The starting design was a 70-residue, three-helix minibinder, modelled lying across a UPF0175 family protein from Chloroflexota, or possibly one domain of that protein. Nothing here was made or assayed, and all structures and binding effects are computed.

Target sequence: MSSTHLELSAEWVNVLRPLADRSLDSFVKELAVLELYRRHLVSGGKAAELLGMERFEFIRYASRLGIPFMDMSPEEMADEAALVQTLR

Starting binder: SSDEIVKLIEELIEEFSEFGDELSDKFKSWLKFVKELIERFKSGSEEEKADILRILIHHAKKLKEIEDNR

Backbone model:
């Protein structure tokens, strides 16, 4: 497996470096993974894998940042609610 | 208290579990996840309990919305 390199201009580094409490690589990777997870574009399991974290550890971490675990989209939740109503 | 909240969530999960195979596979998987959170709550440190409780409350609100959606 090969890796891909991304170049960040000095402007980017100047903004990000003071904000990062770790290597710039790790900081940017974490931001990207968290945003993908918040948008439901990756699962909690995949997000954890990408960050080298245990799945449950990641879910707790994201929750502390205000990103709740959501396996179901709002549409899927609405579909289940309709189903439950018919079963009562 | 946190223990009372968790007990109420367990009761809510039990209510949905009674529908069995009539529930979608994804919803059943979600219920299993919430059950796992409860088990981890019971065995966790105080810090873990606080984290898990926050997550549990979020999911309980979603389950209650489904139950009360009329």
């Amino acid at each position: 497996m090969s890796s891909t390199h991304l170049e960040l201009s000095a402007e980017w580094v100047n903004v990000l470096r003071p904000l990062a409490d770790r290597s710039l690589d790790s900081f940017v990777k974490e931001l990207a993974v968290l945003e993908l997870y918040r948008r439901h574009l990756v699962s909690g399991g995949k997000a954890a894998e990408l960050l080298g974290m245990e799945r449950f550890e990641f879910i707790r971490y994201a929750s502390r940042l205000g990103i709740p675990f959501m396996d179901m989209s709002p549409e899927e939740m609405a579909d289940e609610a309709a189903l439950v109503q018919t079963l009562r | 208290s946190s223990d009372e909240i968790v007990k109420l969530i367990e009761e809510l999960i039990e209510e949905f579990s009674e529908f069995g195979d009539e529930l979608s596979d994804k919803f059943k998987s979600w219920l299993k996840f919430v059950k796992e959170l409860i088990e981890r709550f019971k065995s966790g440190s105080e810090e873990e309990k606080a984290d898990i409780l926050r997550i549990l409350i979020h999911h309980a609100k979603k389950l209650k919305e489904i139950e009360d959606n009329r």

The binder's second and third helices made most of the contacts. At one end, they covered the target's Phe56 and paired acidic side chains with its Arg60 and Arg64. In the middle, they met a target loop containing Pro68, Phe69, Met70 and Met72. At the other end, they joined the binder's first helix and loop against the target's last helix, around Glu80, Val84 and Leu87. Each variant was compared with the reference, the best design up to that point.

F27K/W30L scored below the starting design. Both aromatic residues, on the second helix, had rested against the target's Met72, with Phe27 also reaching its Glu80. The variant had no reliable placement on the target, perhaps because a charged chain and a smaller hydrophobe covered the methionine poorly.

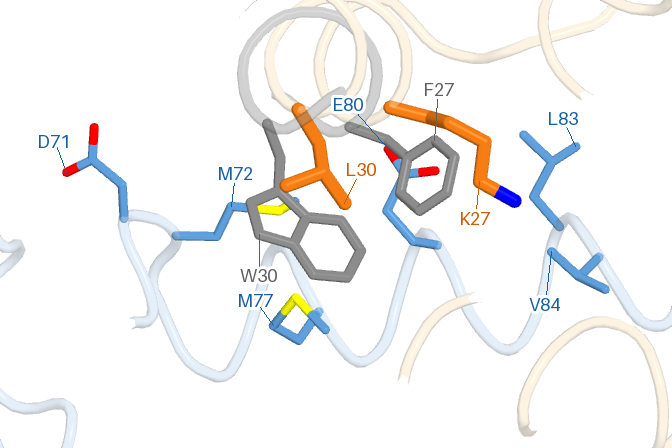
F27K/W30L near the target's Met72 and Glu80, with old side chains gray, new ones orange and target residues blue. Here and below, any dashes link polar atoms that lie close in one sampled model; only those that persist from model to model count as bonds in the text.

F27Q/E48K was predicted to bind worse, and its position was also uncertain. It removed the same ring and put a positive charge where Glu48, on the third helix, had formed a salt bridge with the target's Arg60. Either replacement could have been responsible.

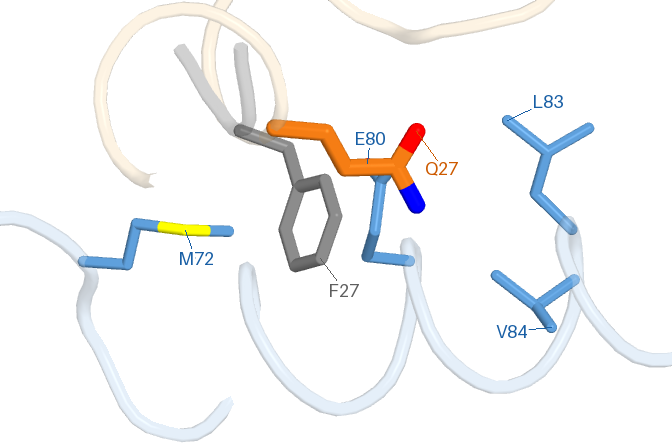
F27Q, laid onto the earlier design's pose, beside the target's Met72 and Glu80.

R70L scored level with the reference. The binder's terminal arginine had no lasting contact, whereas leucine lay against the target's Val84, Gln85 and Arg88 and made a backbone hydrogen bond to the last. Losses elsewhere, including a hydrogen bond to the target's Ser63, may have offset this. The arginine stayed.

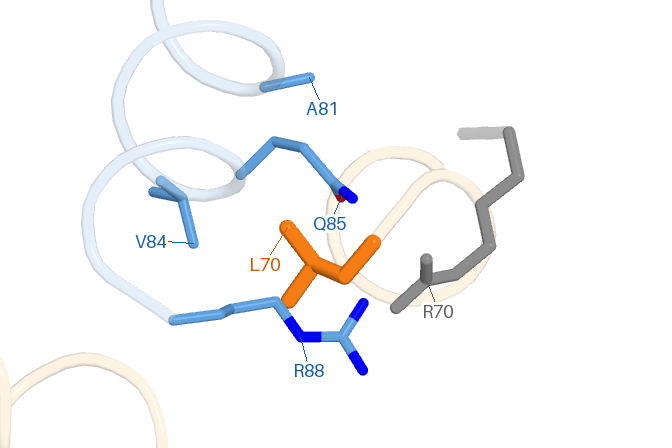
R70L by the target's Val84, Gln85 and Arg88, with the old binder laid onto the new pose.

F16Y/I52G scored below the reference. Phe16, on the first helix, had touched the target's Val84, and Ile52, on the third, its Phe56. The model could not place this variant with confidence. Tyrosine adds a polar hydroxyl, while glycine removes a side chain and tends to loosen helices, so both were plausible causes.

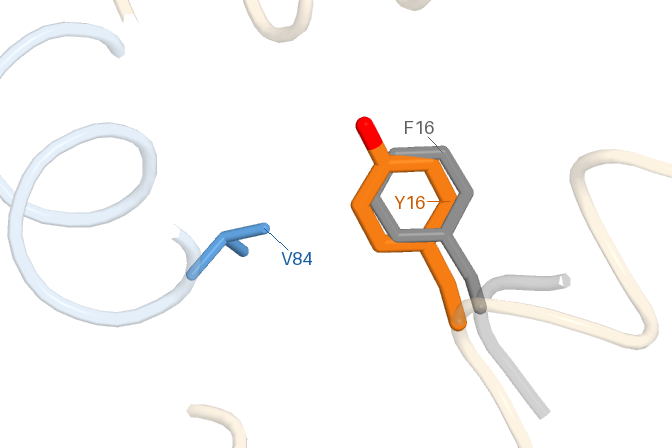
F16Y next to the target's Val84.

F27V alone was enough for worse predicted binding, again without a dependable pose. Valine is hydrophobic but short, and probably could not span the target's Met72 and Glu80 as the ring had.

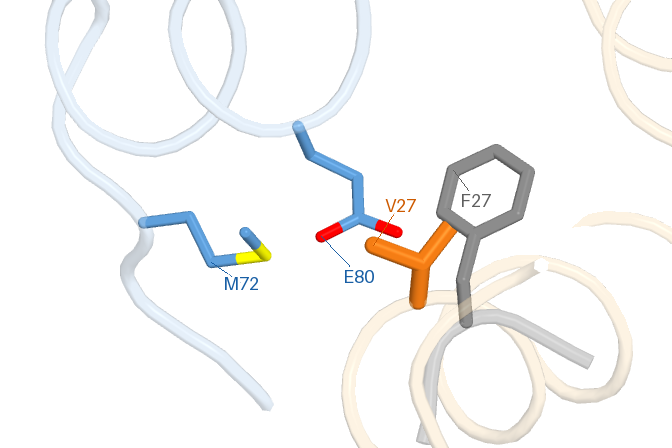
F27V with the target's Met72 and Glu80.

K26G/R54E made little difference to the score and was not kept. Glycine gave up Lys26's salt bridge with the target's Glu76 and only grazed its Met72. Glutamate lost Arg54's contacts with the target's Ser63 and Arg64. Those interactions seemed dispensable, at least when removed together.

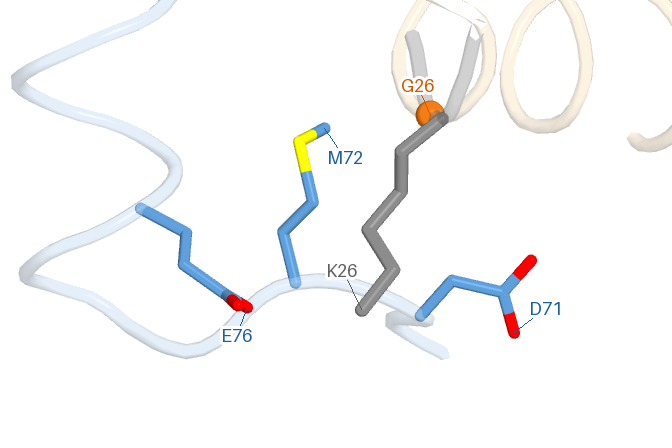
K26G near the target's Asp71, Met72 and Glu76.

F27H was predicted to bind worse and yielded no trustworthy placement. Histidine kept a flat ring where Phe27 had met the target's Met72 and Glu80, but a smaller, more polar one. Together with the valine result, this suggested that the site needed both size and hydrophobicity.

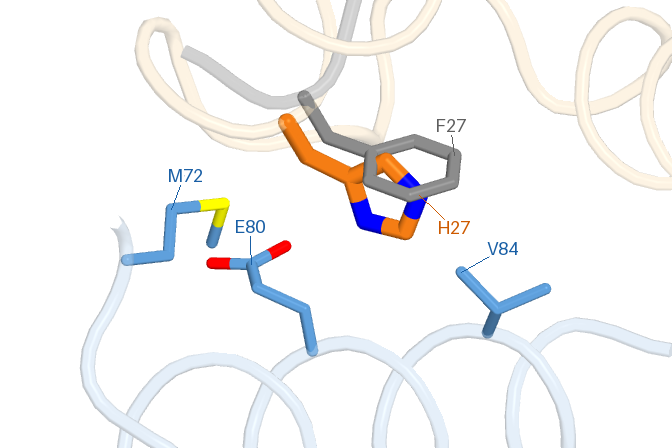
F27H among the target's Met72, Glu80 and Val84.

E67L scored above the starting design and became the reference. Glu67, near the end of the third helix, had only brushed the target's Gln85 and Arg88, while Leu67 formed backbone hydrogen bonds with both. Such bonds do not require a leucine side chain, so the replacement may have worked indirectly, by settling the helix end.

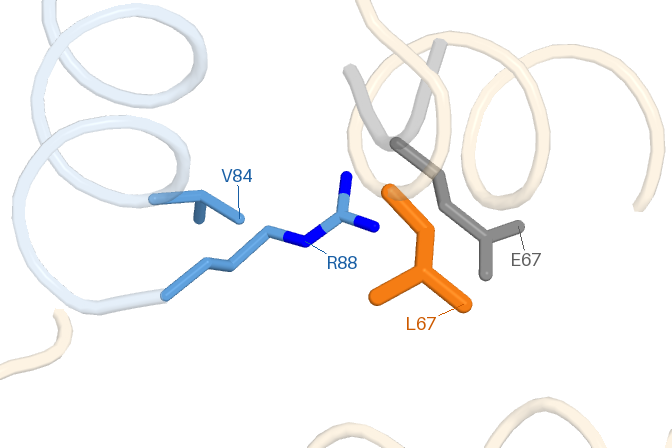
E67L beside the target's Val84 and Arg88.

F19V/D51S scored far below the new reference, and no clear pose emerged. Phe19, on the first helix, had covered the target's Val84, Leu87 and Arg88. Asp51, on the third, had formed salt bridges with its Arg60 and Arg64. The pair probably weakened both ends of the interface, though their shares could not be separated.

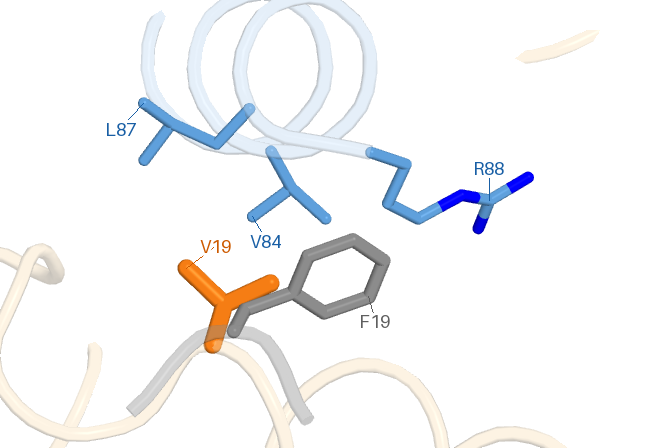
F19V facing the target's Val84, Leu87 and Arg88.

L23Y/I66V was predicted to bind worse. In the binder's loop, tyrosine pressed against the target's Glu80 and Val84, which leucine had scarcely reached. Meanwhile, position 66 on the third helix left the target's Ala81, Val84 and Gln85 for its Pro74, Met77 and Ala78, suggesting a less favorable seating.

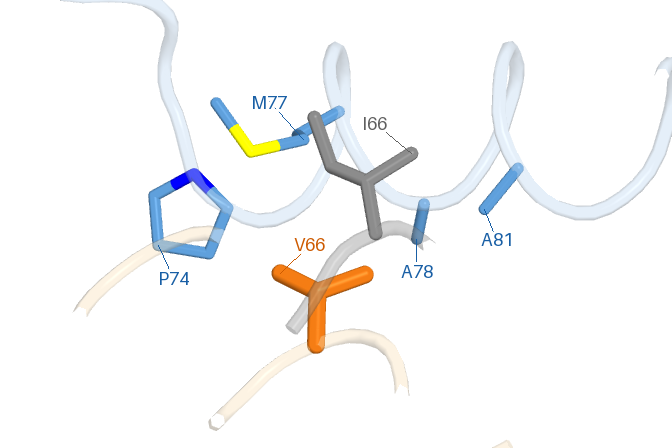
I66V near the target's Pro74, Met77 and Ala78, with the old binder laid onto the new pose.

E22K/I66V scored about the same as the reference and was set aside. The loop's Lys22 touched the target's Leu87 just as glutamate had. Val66 lost the contacts with the target's Val84 and Gln85 but stayed by its Ala81 and met its Glu80. Since valine was tolerated here, the previous drop may have involved the tyrosine.

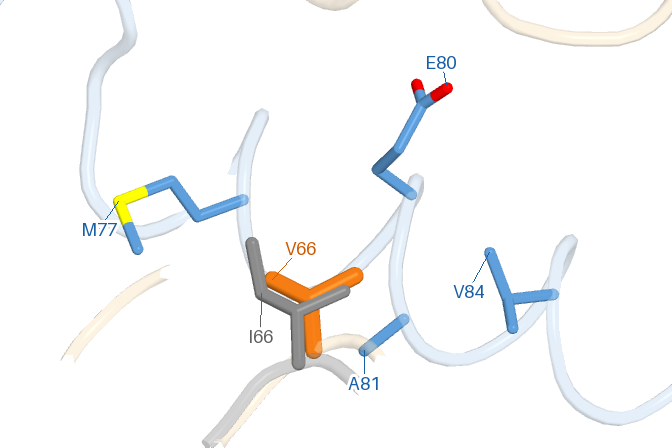
I66V against the target's Glu80 and Ala81.

W30N/E48V was predicted to bind better, and both replacements were carried forward. In the reference, Trp30 had leaned on the target's Met70 and Met77, whereas asparagine only skimmed that loop. Val48 traded a salt bridge with the target's Arg60 for packing against its Phe56 and Arg60, and the binder's Ile55 gained contact with the target's Phe69. Less bulk and more nonpolar contact may have improved the fit, but neither replacement was tried alone.

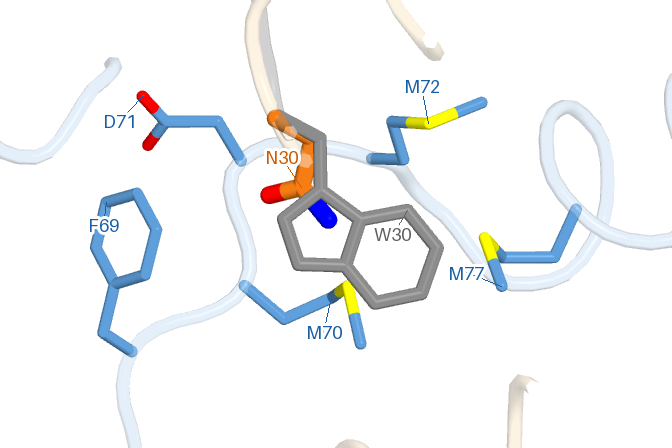
W30N along the target's Phe69, Met70, Asp71 and Met72.

L37Q scored below this reference. Leu37, on the second helix, had sat against the target's Phe56, which glutamine hardly touched, and the binder's Val48 lost that ring too. A polar amide was probably a poor partner for this hydrophobic patch.

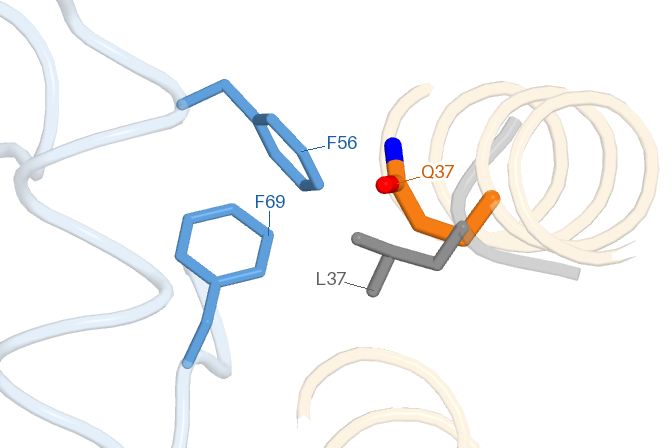
L37Q near the target's Phe56 and Phe69.

K62F improved predicted binding and joined the reference. Lys62, on the third helix, had contacted only the target's Met70, while phenylalanine reached its Pro68 and Met77 as well. Proline and methionine offer nonpolar surfaces that suit an aromatic ring. The binder's Asn30 also gained packing against the target's Phe69 and a hydrogen bond to its Asp71 backbone.

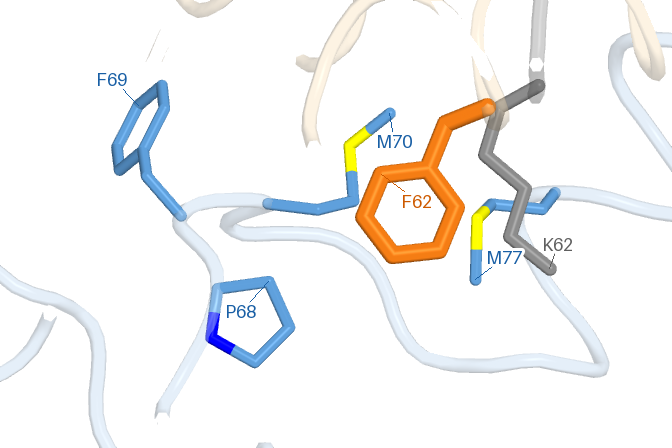
K62F among the target's Pro68, Met70 and Met77.

L67H scored below the reference. Histidine kept leucine's backbone hydrogen bond to the target's Arg88, so the local contacts did not explain the drop. Farther away, the binder's Asn30 lost its newly gained interactions with the target loop.

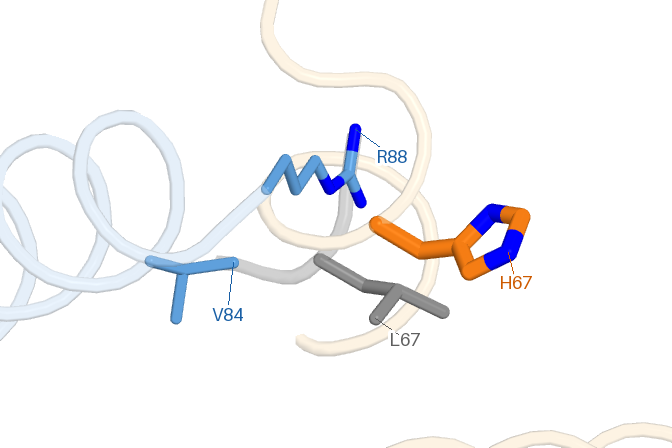
L67H beside the target's Val84 and Arg88.

F62W was predicted to bind worse. Tryptophan still met the target's Met70 and Met77 but exchanged its Pro68 for Met72, and the binder's Asn30 again lost its hydrogen bond. The larger ring may have been too bulky to sit as phenylalanine did.

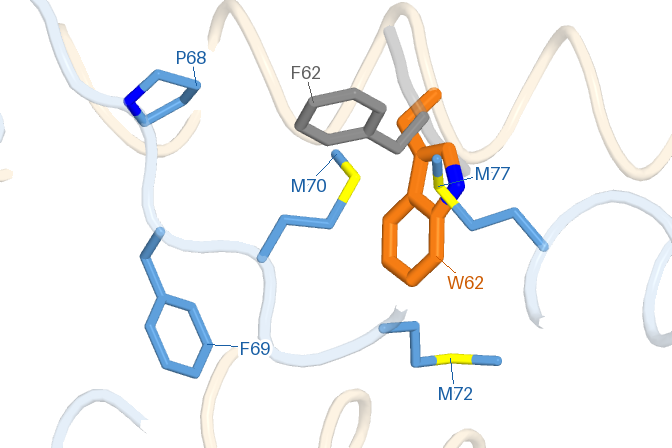
F62W with the target's Pro68, Met70, Met72 and Met77.

R54Q/H58Q scored above the reference and was adopted. Arg54 had simply rested against the target's Ser63, and His58 had barely reached its Pro68. Both glutamines, a turn apart on the third helix, hydrogen-bonded to the serine's side chain and backbone, and Gln58 also packed against the proline. Neutral amides seemed well suited to this polar spot, though the credit belonged to the pair.

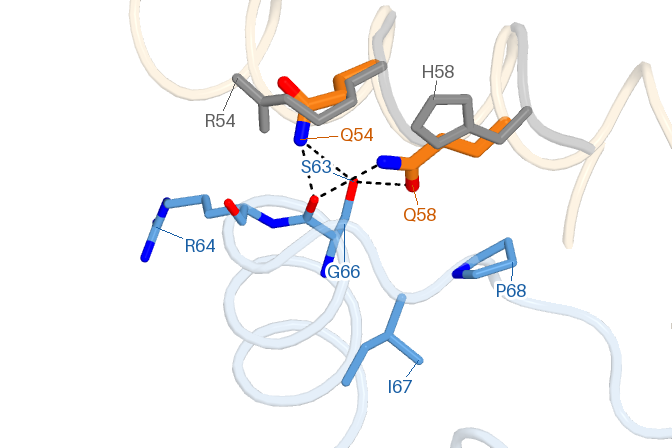
R54Q/H58Q around the target's Ser63, Arg64 and Pro68.

E18D/S24K scored far below the reference and left the binder's placement in doubt. Glu18, on the first helix, had no persistent target contact, but the loop's Ser24 had hydrogen-bonded to the target's Glu80 through both backbone and side chain. Lysine was the likelier culprit, since it cannot reproduce that compact geometry, although aspartate could also have weakened the helix.

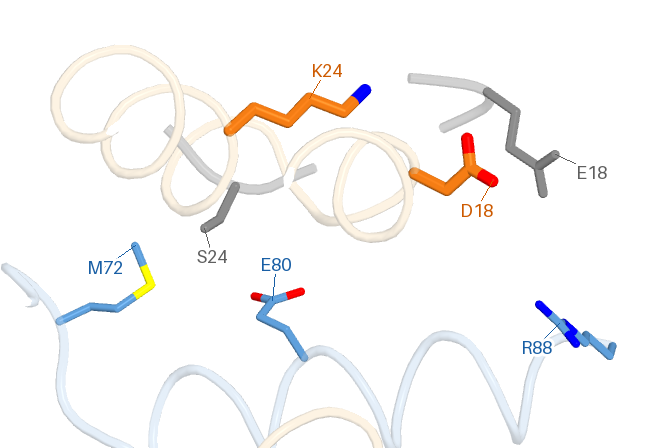
E18D/S24K with the target's Met72, Glu80 and Arg88.

E18S left the score essentially unchanged and was not retained. Neither glutamate nor serine engaged the target consistently. This tolerance added to the suspicion that Ser24 mattered in the previous variant.

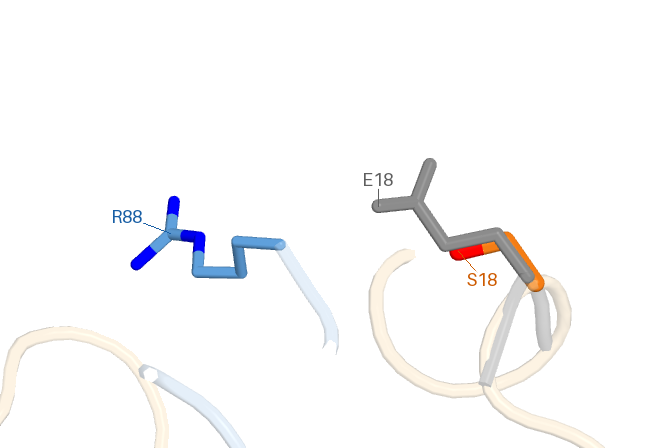
E18S and the target's Arg88.

The best design overall was therefore W30N/E48V/R54Q/H58Q/K62F/E67L. It had a confidently modelled interface and was predicted to bind far better than the starting design.

Final binder: SSDEIVKLIEELIEEFSEFGDELSDKFKSNLKFVKELIERFKSGSEEVKADILQILIQHAKFLKEILDNR

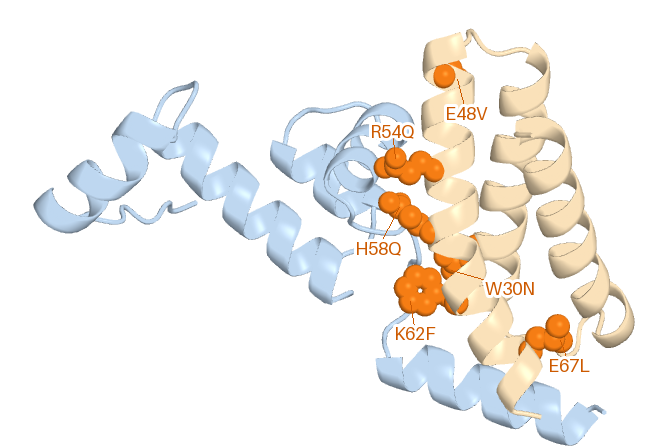
The final complex, with the target pale blue, the binder pale orange and side chains changed from the start shown as orange spheres.

For this target, the predictions favored well-sized hydrophobic side chains at three binder positions: phenylalanine at 27 against the target's Met72 and Glu80, phenylalanine at 62 against its Pro68, Met70 and Met77, and leucine at 37 against its Phe56. They also preferred leucine at 67, for less obvious reasons.

Evidence from paired replacements was less direct. It supported glutamines at binder positions 54 and 58 around the target's Ser63, and Asn30 together with Val48. It also argued for keeping the binder's Ser24 by the target's Glu80, Asp51 by its Arg60 and Arg64, Phe19 over its Val84 and Leu87, and Ile52 on its Phe56.

The changes to avoid, by these predictions, were a smaller or more polar residue at binder position 27, glutamine at 37, histidine at 67 and a ring as large as tryptophan at 62.